Side-chain substitutions in an antibody Fv against a bacterial DUF2442 protein

The target, a bacterial DUF2442 domain-containing protein: MKVYQYKSPTGLFLIKPQANGRWGLWFKDDLLGSYHSAMAAADDVYMQATGDYDWDSLDDVDIPTDISEWEVVAR

The starting Fv: VH: QVQLQESGPGLVKPSQTLSLTCSFSGFSNPRTASDMGWIRQPSGKGLEWLAHILWNDDKYYNPSLKSRLTISKDTSKNQVSLKITSVTAADTAVYFCAHIRPSFWPFDYWGQGTLVTVSS VL: DIQMTQSTSSLSASVGDRVTITCRASQSIDGYLNWYQQKPGKAVKLLIYYASKLHSGVPSRFSGSGSGTDYTLTISSLQQEDFATYFCQQAYSTVLTFGQGTKLEIK

Predicted complex (target, then binder):
């Protein structure tokens, strides 16, 4: 199973499969979201709509524009 | 500022098709603005989820009603529509449209609702 | 389908009270539970998502907790504007279901 990684200035984001067929967005061991696709999770990180205050309020950061710019991590 | 407005016929005769439209505006992310669902509430009763549609055109239907439901969107008009075929008195309810977030699927913004009465 | 049960249909309380509303799922839903407030003539409002996360603009007197099958919404000090009907909703399944509601009335 693919796992996606983005090492951001405020911490590590992971997008990982979940048992219920969804994709989880993790930030520093917190589950921030549960999505029907990895692309939807990456979109929320790009739009800074994750629910994590520090990330969502961060200015002047270069963010992957979609899931294709995330690093794929072997499991 | 986010705004959602339901539009419907008010009164529908049994066996006809009920058509509902949700018009929306004010979302900061236009890509996911059309992620909308429909929920209904019969008088004095609870909320029943009917369907929702996502920006990638994935559609989810309440299985108890699926054969009668069609959800669609028109992103050029900022509208999401629901059709319910073969209505009966049991379909009398207030109908809400609501935006659904991709994470955890909460309905984060709701319209005021529109009453639809099925009466002969 | 996952059935959501709010065992109390109506609850009376006074301004300043601590109020707890409960919601039970027919199977474990792993925290995929959202809470809503409904007042007559007004749009329904999201309060809490993913069991315990406070939605933007919701007063901090609202909090959520729970795991597995059992979840609670707590209002730490009831205000006049909090008299409303409260619904839970699970999002564990792609078939979304709501509890039947708990009406919070003034004592």
């Amino acid at each position: 199973m693919k796992v996606y990684q983005y090492k951001s200035p405020t911490g590590l984001f992971l997008i990982k499969p979940q048992a219920n067929g969804r994709w989880g967005l993790w930030f520093k061991d917190d589950l921030l979201g549960s999505y029907h696709s990895a692309m939807a999770a990456a979109d929320d990180v790009y739009m800074q709509a994750t629910g994590d205050y520090d990330w969502d309020s961060l200015d002047d950061v270069d963010i992957p524009t979609d899931i294709s710019e995330w690093e794929v991590v072997a499991r | 500022q986010v705004q959602l407005q339901e539009s419907g016929p008010g009164l529908v005769k049994p066996s006809q098709t009920l058509s509902l439209t949700c018009s929306f505006s004010g979302f900061s992310n236009p890509r996911t603005a059309s992620d909308m669902g429909w929920i209904r509430q019969p008088s004095g009763k609870g909320l029943e989820w009917l369907a929702h549609i996502l920006w990638n055109d994935d559609k989810y239907y309440n299985p108890s009603l699926k054969s009668r439901l069609t959800i669609s969107k028109d992103t050029s008009k900022n509208q999401v529509s629901l059709k319910i075929t073969s209505v009966t008195a049991a379909d009398t309810a207030v109908y809400f449209c609501a935006h659904i977030r991709p994470s955890f699927w909460p309905f984060d913004y709701w319209g005021q609702g529109t009453l639809v009465t099925v009466s002969s | 389908d996952i059935q959501m049960t709010q065992s109390t249909s109506s609850l009376s309380a006074s301004v300043g009270d601590r109020v707890t509303i409960t919601c039970r799922a027919s199977q474990s839903i792993d925290g995929y539970l959202n809470w809503y407030q409904q007042k007559p003539g007004k749009a329904v409002k999201l309060l809490i998502y993913y069991a315990s996360k406070l939605h933007s603009g919701v007063p901090s007197r609202f909090s959520g907790s729970g795991s597995g099958t059992d979840y609670t919404l707590t209002i730490s000090s009831l205000q006049q504007e909090d008299f409303a009907t409260y619904f839970c909703q699970q999002a564990y399944s792609t078939v979304l279901t709501f509890g039947q509601g708990t009406k919070l009335e003034i004592k």

The site on the target spanned strand residues Gln18, Arg22 and Leu31 through Tyr35, loop residues Ala19, Asn20, His36 and Ser37, and helical residues Ala40, Asp43, Asp44 and Met47. Numbering is sequential along each chain, not by an antibody scheme. All structures here were predicted, and the binding outcomes were computed from them rather than measured. Each design was compared with the template, meaning the best design up to that point.

The first design changed heavy-chain proline 102 to tyrosine, heavy-chain tryptophan 105 to glutamate and light-chain lysine 53 to tyrosine. The proline had rested on target Tyr35 and the tryptophan on target Arg22 and His36, while the lysine had no steady partner. Modelled binding held about steady, so the starting Fv remained the template. Heavy-chain Tyr102 reached target Tyr35, Ala40 and Asp43, and heavy-chain Glu105 formed a salt bridge with target Arg22 and a hydrogen bond to His36. Light-chain Tyr53 only grazed target Leu31. Gains and losses may have cancelled.

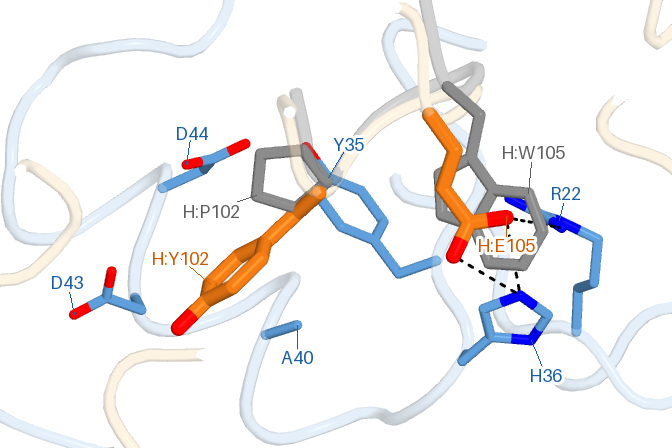
Heavy-chain proline 102 to tyrosine and tryptophan 105 to glutamate, with old side chains gray, new ones orange, and target residues including Arg22, Tyr35, His36 and Asp43 blue. Each close-up shows one of several predicted models, with close polar atoms joined by dashes; the text follows the consensus of the predictions, so the two can differ.

Next came heavy-chain asparagine 56 to aspartate, in CDR-H2, where the asparagine had brushed target His36. Predicted affinity turned out higher, and this became the template. The aspartate lay against His36 and hydrogen-bonded to it, while heavy-chain Trp55 gained contact with target Ala40. A carboxylate probably made a better partner for the histidine ring than a neutral amide.

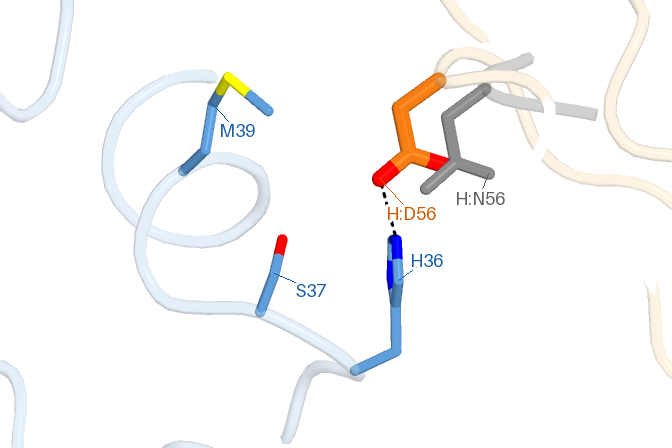
Heavy-chain asparagine 56 to aspartate, beside target His36, Ser37 and Met39.

Heavy-chain proline 102 to arginine replaced a CDR-H3 residue that sat against target Tyr35. Modelled recognition was greatly improved over the template, and the substitution was carried forward. The arginine kept that contact and formed salt bridges with target Asp43 and Asp44. Its positive charge likely suited this acidic stretch of helix in a way that neither proline nor tyrosine could.

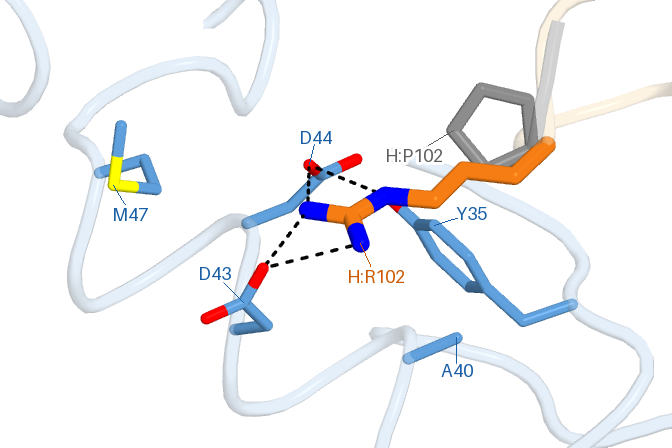
Heavy-chain proline 102 to arginine, with target Tyr35, Asp43 and Asp44.

Heavy-chain serine 103 to alanine altered the neighbouring residue, which also touched target Tyr35. Given this substitution, the Fv was expected to bind far worse, and the template stood. Alanine still met Tyr35, but contacts shifted elsewhere, and heavy-chain Arg31 lost its salt bridge to target Asp43. The serine hydroxyl may have helped set the shape of the loop.

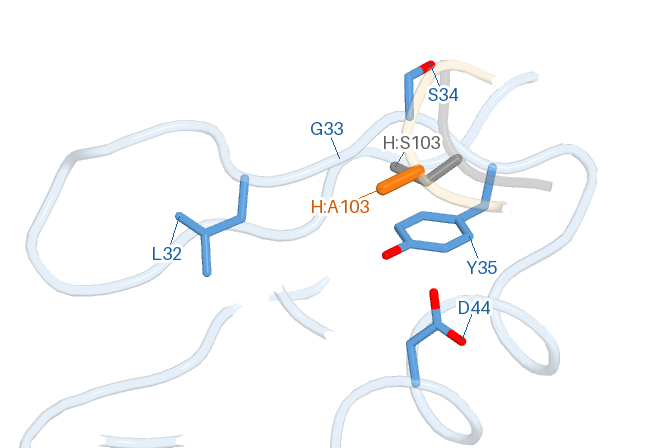
Heavy-chain serine 103 to alanine, near target Ser34, Tyr35 and Asp44.

Another design tried heavy-chain tryptophan 105 to threonine, where the indole had lain against target Arg22. Binding dropped sharply in the model, so tryptophan stayed. Threonine hydrogen-bonded to target Arg22 and touched His36, but its small side chain probably could not replace a broad ring lying against the arginine.

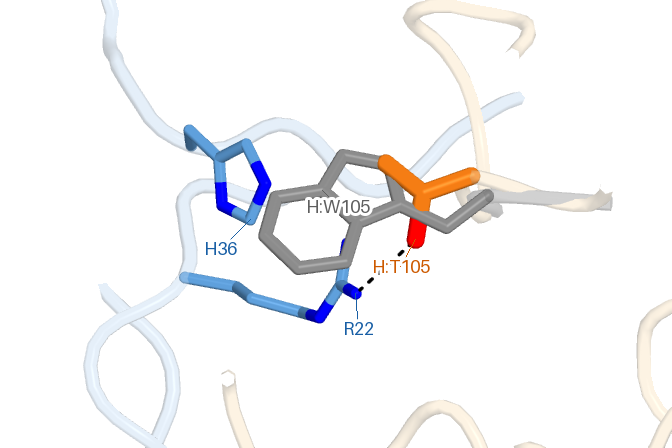
Heavy-chain tryptophan 105 to threonine, with target Arg22 and His36.

Heavy-chain arginine 31 to tyrosine changed a CDR-H1 residue that formed a salt bridge with target Asp43. Computed affinity came out much lower, and the design was set aside. The tyrosine hydrogen-bonded to target Asp44 and touched Met47 and Ala49, but target Asp43 also lost its bridge to heavy-chain Arg102. Leaving that acid without either positive partner likely outweighed the new contacts.

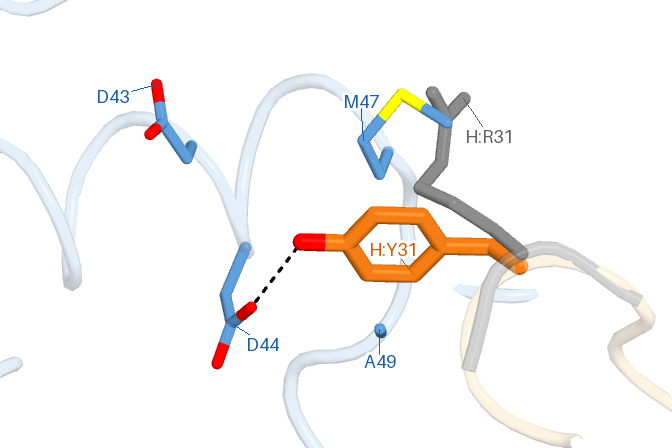
Heavy-chain arginine 31 to tyrosine, with the old binder laid onto the new pose beside target Asp43, Asp44, Met47 and Ala49.

With heavy-chain serine 103 to glycine, the residue changed was again one resting on target Tyr35. Predicted recognition was far poorer than in the template, which was kept. Glycine lost the Tyr35 contact and took over the backbone hydrogen bond to target Ser34 from heavy-chain Phe104. Added flexibility, along with the missing polar side chain, may have unsettled the loop.

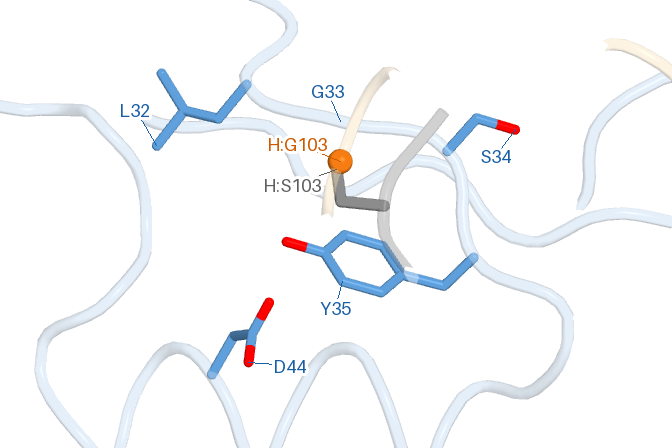
Heavy-chain serine 103 to glycine, alongside target Gly33, Ser34 and Tyr35.

Heavy-chain phenylalanine 104 to tryptophan enlarged a residue that lay along target Leu31 through Ser34 and bonded backbone to backbone with Ser34. The Fv was predicted to bind much worse, so phenylalanine was retained. Tryptophan covered the same stretch but bonded to the backbone of target Leu32 instead, and heavy-chain Arg31 lost its bridge to target Asp43. The bigger ring plausibly nudged the Fv out of position.

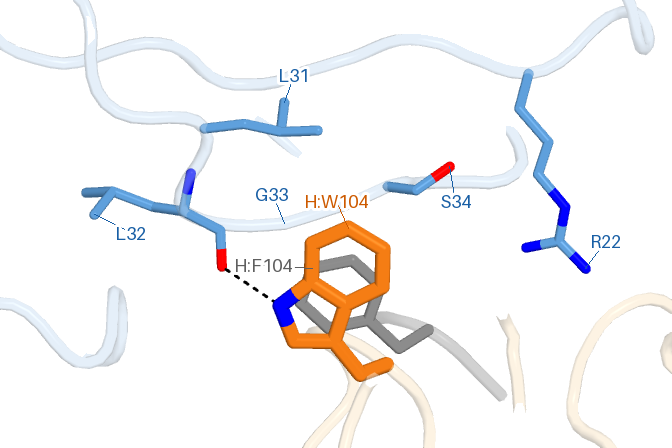
Heavy-chain phenylalanine 104 to tryptophan, with target Arg22 and Leu31 through Ser34.

The next design tried heavy-chain serine 103 to glutamate, at the contact with target Tyr35. Modelled binding fell steeply, leaving the template unchanged. The complex could not be placed reliably, so there were no contacts to explain the result.

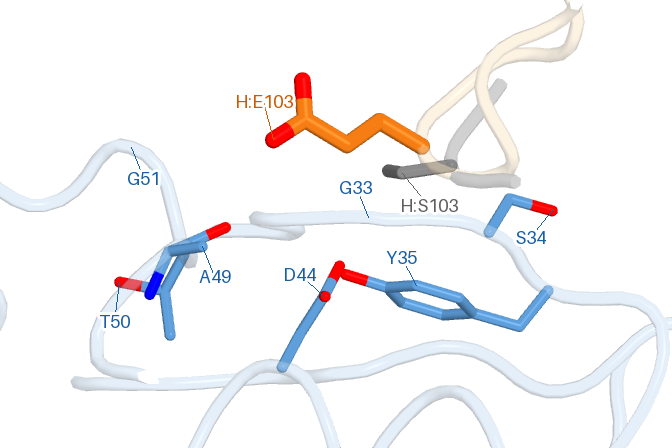
Heavy-chain serine 103 to glutamate, with the variant laid onto the earlier design's pose near target Ser34, Tyr35 and Asp44.

Heavy-chain leucine 54 to phenylalanine, heavy-chain serine 103 to aspartate and light-chain alanine 91 to serine came together. The leucine had touched target His36, the serine had touched target Tyr35, and the alanine backbone had hydrogen-bonded to target Arg22. Predicted affinity turned out much higher, and all three entered the template. Each new residue kept its predecessor's contact. Heavy-chain Asp103 also took over the backbone bond to target Ser34 from heavy-chain Phe104, and heavy-chain Trp105 gained a hydrogen bond to the same target backbone. A better seating of CDR-H3 on the strand may have contributed, but no single substitution could be credited.

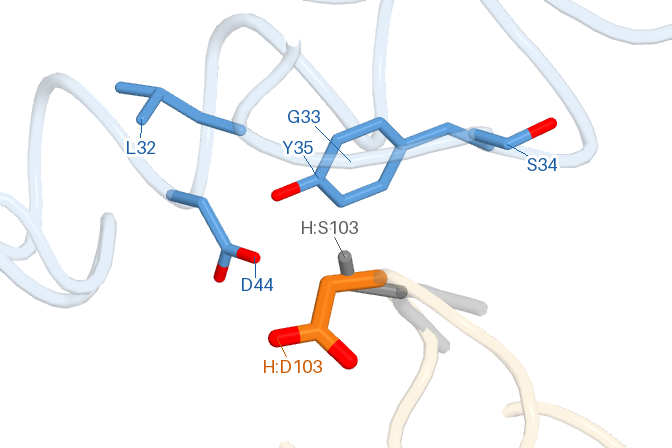
Heavy-chain serine 103 to aspartate, with target Gly33, Ser34 and Tyr35.

Heavy-chain tryptophan 105 to aspartate replaced a ring that now touched target Arg22 and His36 and bonded to the Ser34 backbone. Computed recognition was far poorer, and the template stayed. Aspartate made a salt bridge with target Arg22 but gave up the other contacts, and heavy-chain Asp56 came away from target His36. Since the longer glutamate had been tolerated in an earlier combination, reach may have mattered here more than charge pairing alone.

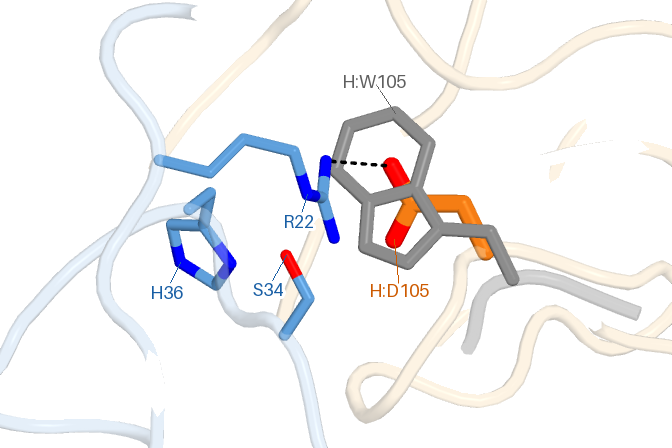
Heavy-chain tryptophan 105 to aspartate, beside target Arg22, Ser34 and His36.

Another combination changed heavy-chain tryptophan 55 to tyrosine, heavy-chain aspartate 103 to glycine and light-chain tyrosine 32 to valine. On the target, the tryptophan had met His36 and Ala40, the aspartate Ser34 and Tyr35, and the tyrosine Gln18 and Ser34. This Fv was expected to bind far worse and was not kept. None of the new residues made more than glancing contact. Shrinking all three probably left gaps, though their separate costs were unknown.

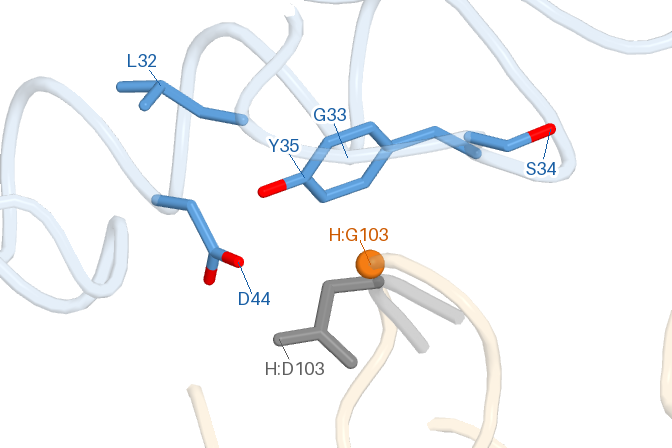
Heavy-chain aspartate 103 to glycine, near target Gly33, Ser34, Tyr35 and Asp44.

Heavy-chain arginine 31 to valine, arginine 102 to tyrosine and aspartate 103 to valine were then tried together. Both arginines had paired with target Asp43, the second also with Asp44, and the aspartate had met target Ser34 and Tyr35. Binding dropped heavily in the model, and the template stood. No dependable structure emerged, so the loss of charge pairing was only a plausible explanation.

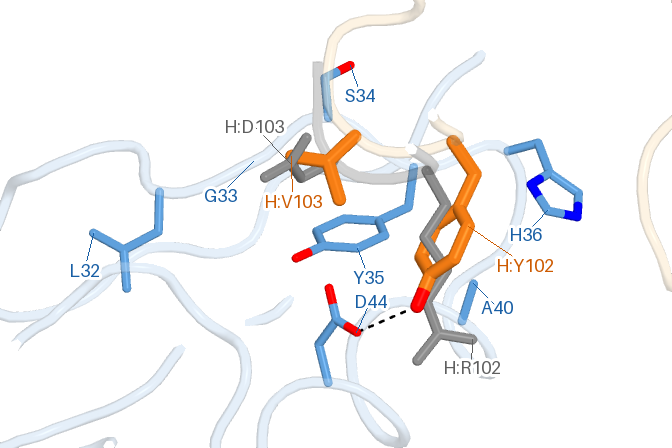
Heavy-chain arginine 102 to tyrosine and aspartate 103 to valine, with target Ser34, Tyr35, Ala40 and Asp44.

Light-chain serine 93 to arginine changed a CDR-L3 residue that had skimmed target Arg22. Predicted affinity was essentially unchanged, so serine remained. The arginine leaned on target Asn20 and made a backbone hydrogen bond to target Arg22, while light-chain Tyr92 lost its own bond to that residue. This looked like an even trade.

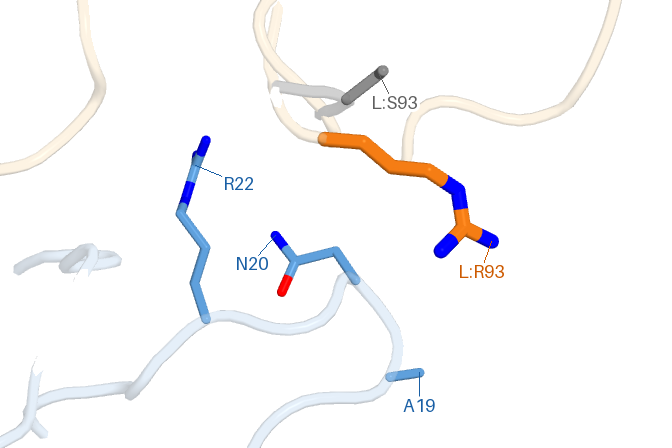
Light-chain serine 93 to arginine, beside target Ala19, Asn20 and Arg22.

Light-chain tyrosine 32 to tryptophan swapped a CDR-L1 ring that hydrogen-bonded to target Gln18 and rested on Ser34. Modelled recognition was much poorer than in the template, which kept its tyrosine. Tryptophan touched target Leu31 and Ser34 but made no bond to Gln18, suggesting that the hydroxyl was worth more than extra ring surface.

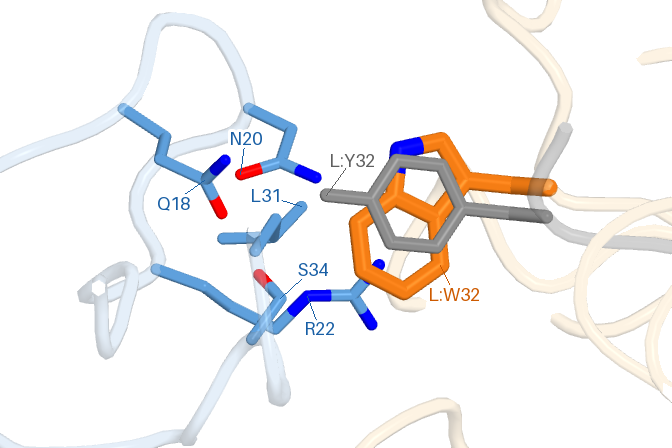
Light-chain tyrosine 32 to tryptophan, with target Gln18, Leu31 and Ser34.

Heavy-chain asparagine 29 to valine altered a residue in faint contact with target Met47. The Fv was predicted to bind about the same, and the template was retained. Valine settled against the methionine, but this small hydrophobic contact at the edge of the site apparently added little.

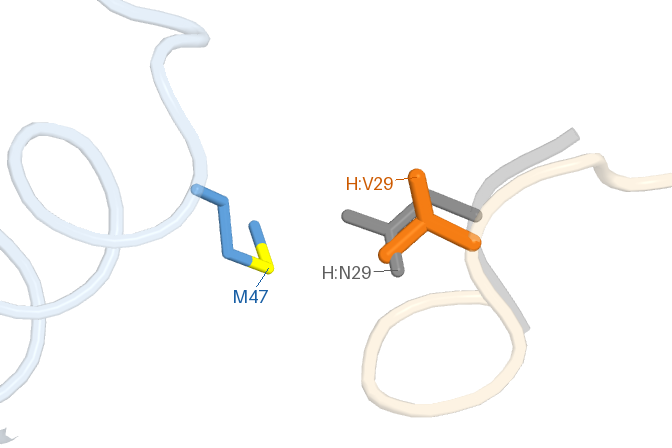
Heavy-chain asparagine 29 to valine, next to target Met47.

The best design overall carried heavy-chain Phe54, Asp56, Arg102 and Asp103 with light-chain Ser91, and was predicted to bind far better than the starting Fv, with a confidently modelled interface.

Its sequence: VH: QVQLQESGPGLVKPSQTLSLTCSFSGFSNPRTASDMGWIRQPSGKGLEWLAHIFWDDDKYYNPSLKSRLTISKDTSKNQVSLKITSVTAADTAVYFCAHIRRDFWPFDYWGQGTLVTVSS VL: DIQMTQSTSSLSASVGDRVTITCRASQSIDGYLNWYQQKPGKAVKLLIYYASKLHSGVPSRFSGSGSGTDYTLTISSLQQEDFATYFCQQSYSTVLTFGQGTKLEIK

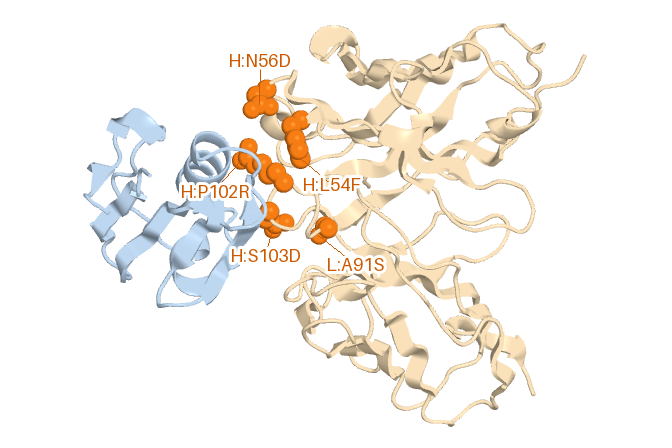
The whole final complex, with the target pale blue, the binder pale orange and the side chains that differ from the start shown as orange spheres.

For this target, the predictions favored arginines at heavy-chain 31 and 102, facing the acidic patch of target Asp43 and Asp44. Around target His36 they favored an aspartate at heavy-chain 56, set among aromatic neighbours. Along the target strand from Leu31 to Tyr35, they favored a short polar side chain at heavy-chain 103 (serine, or aspartate as tested in combination) and phenylalanine at heavy-chain 104. Heavy-chain Trp105 spanned target Arg22 and His36, and light-chain Tyr32 supplied the hydrogen bond to target Gln18.

The predictions argued against tyrosine at heavy-chain 31, against alanine, glycine or glutamate at heavy-chain 103, and against short side chains at heavy-chain 105. Enlarging heavy-chain Phe104 or light-chain Tyr32 to tryptophan was also disfavored, and extra contacts from heavy-chain 29 or light-chain 93 made little difference to predicted binding.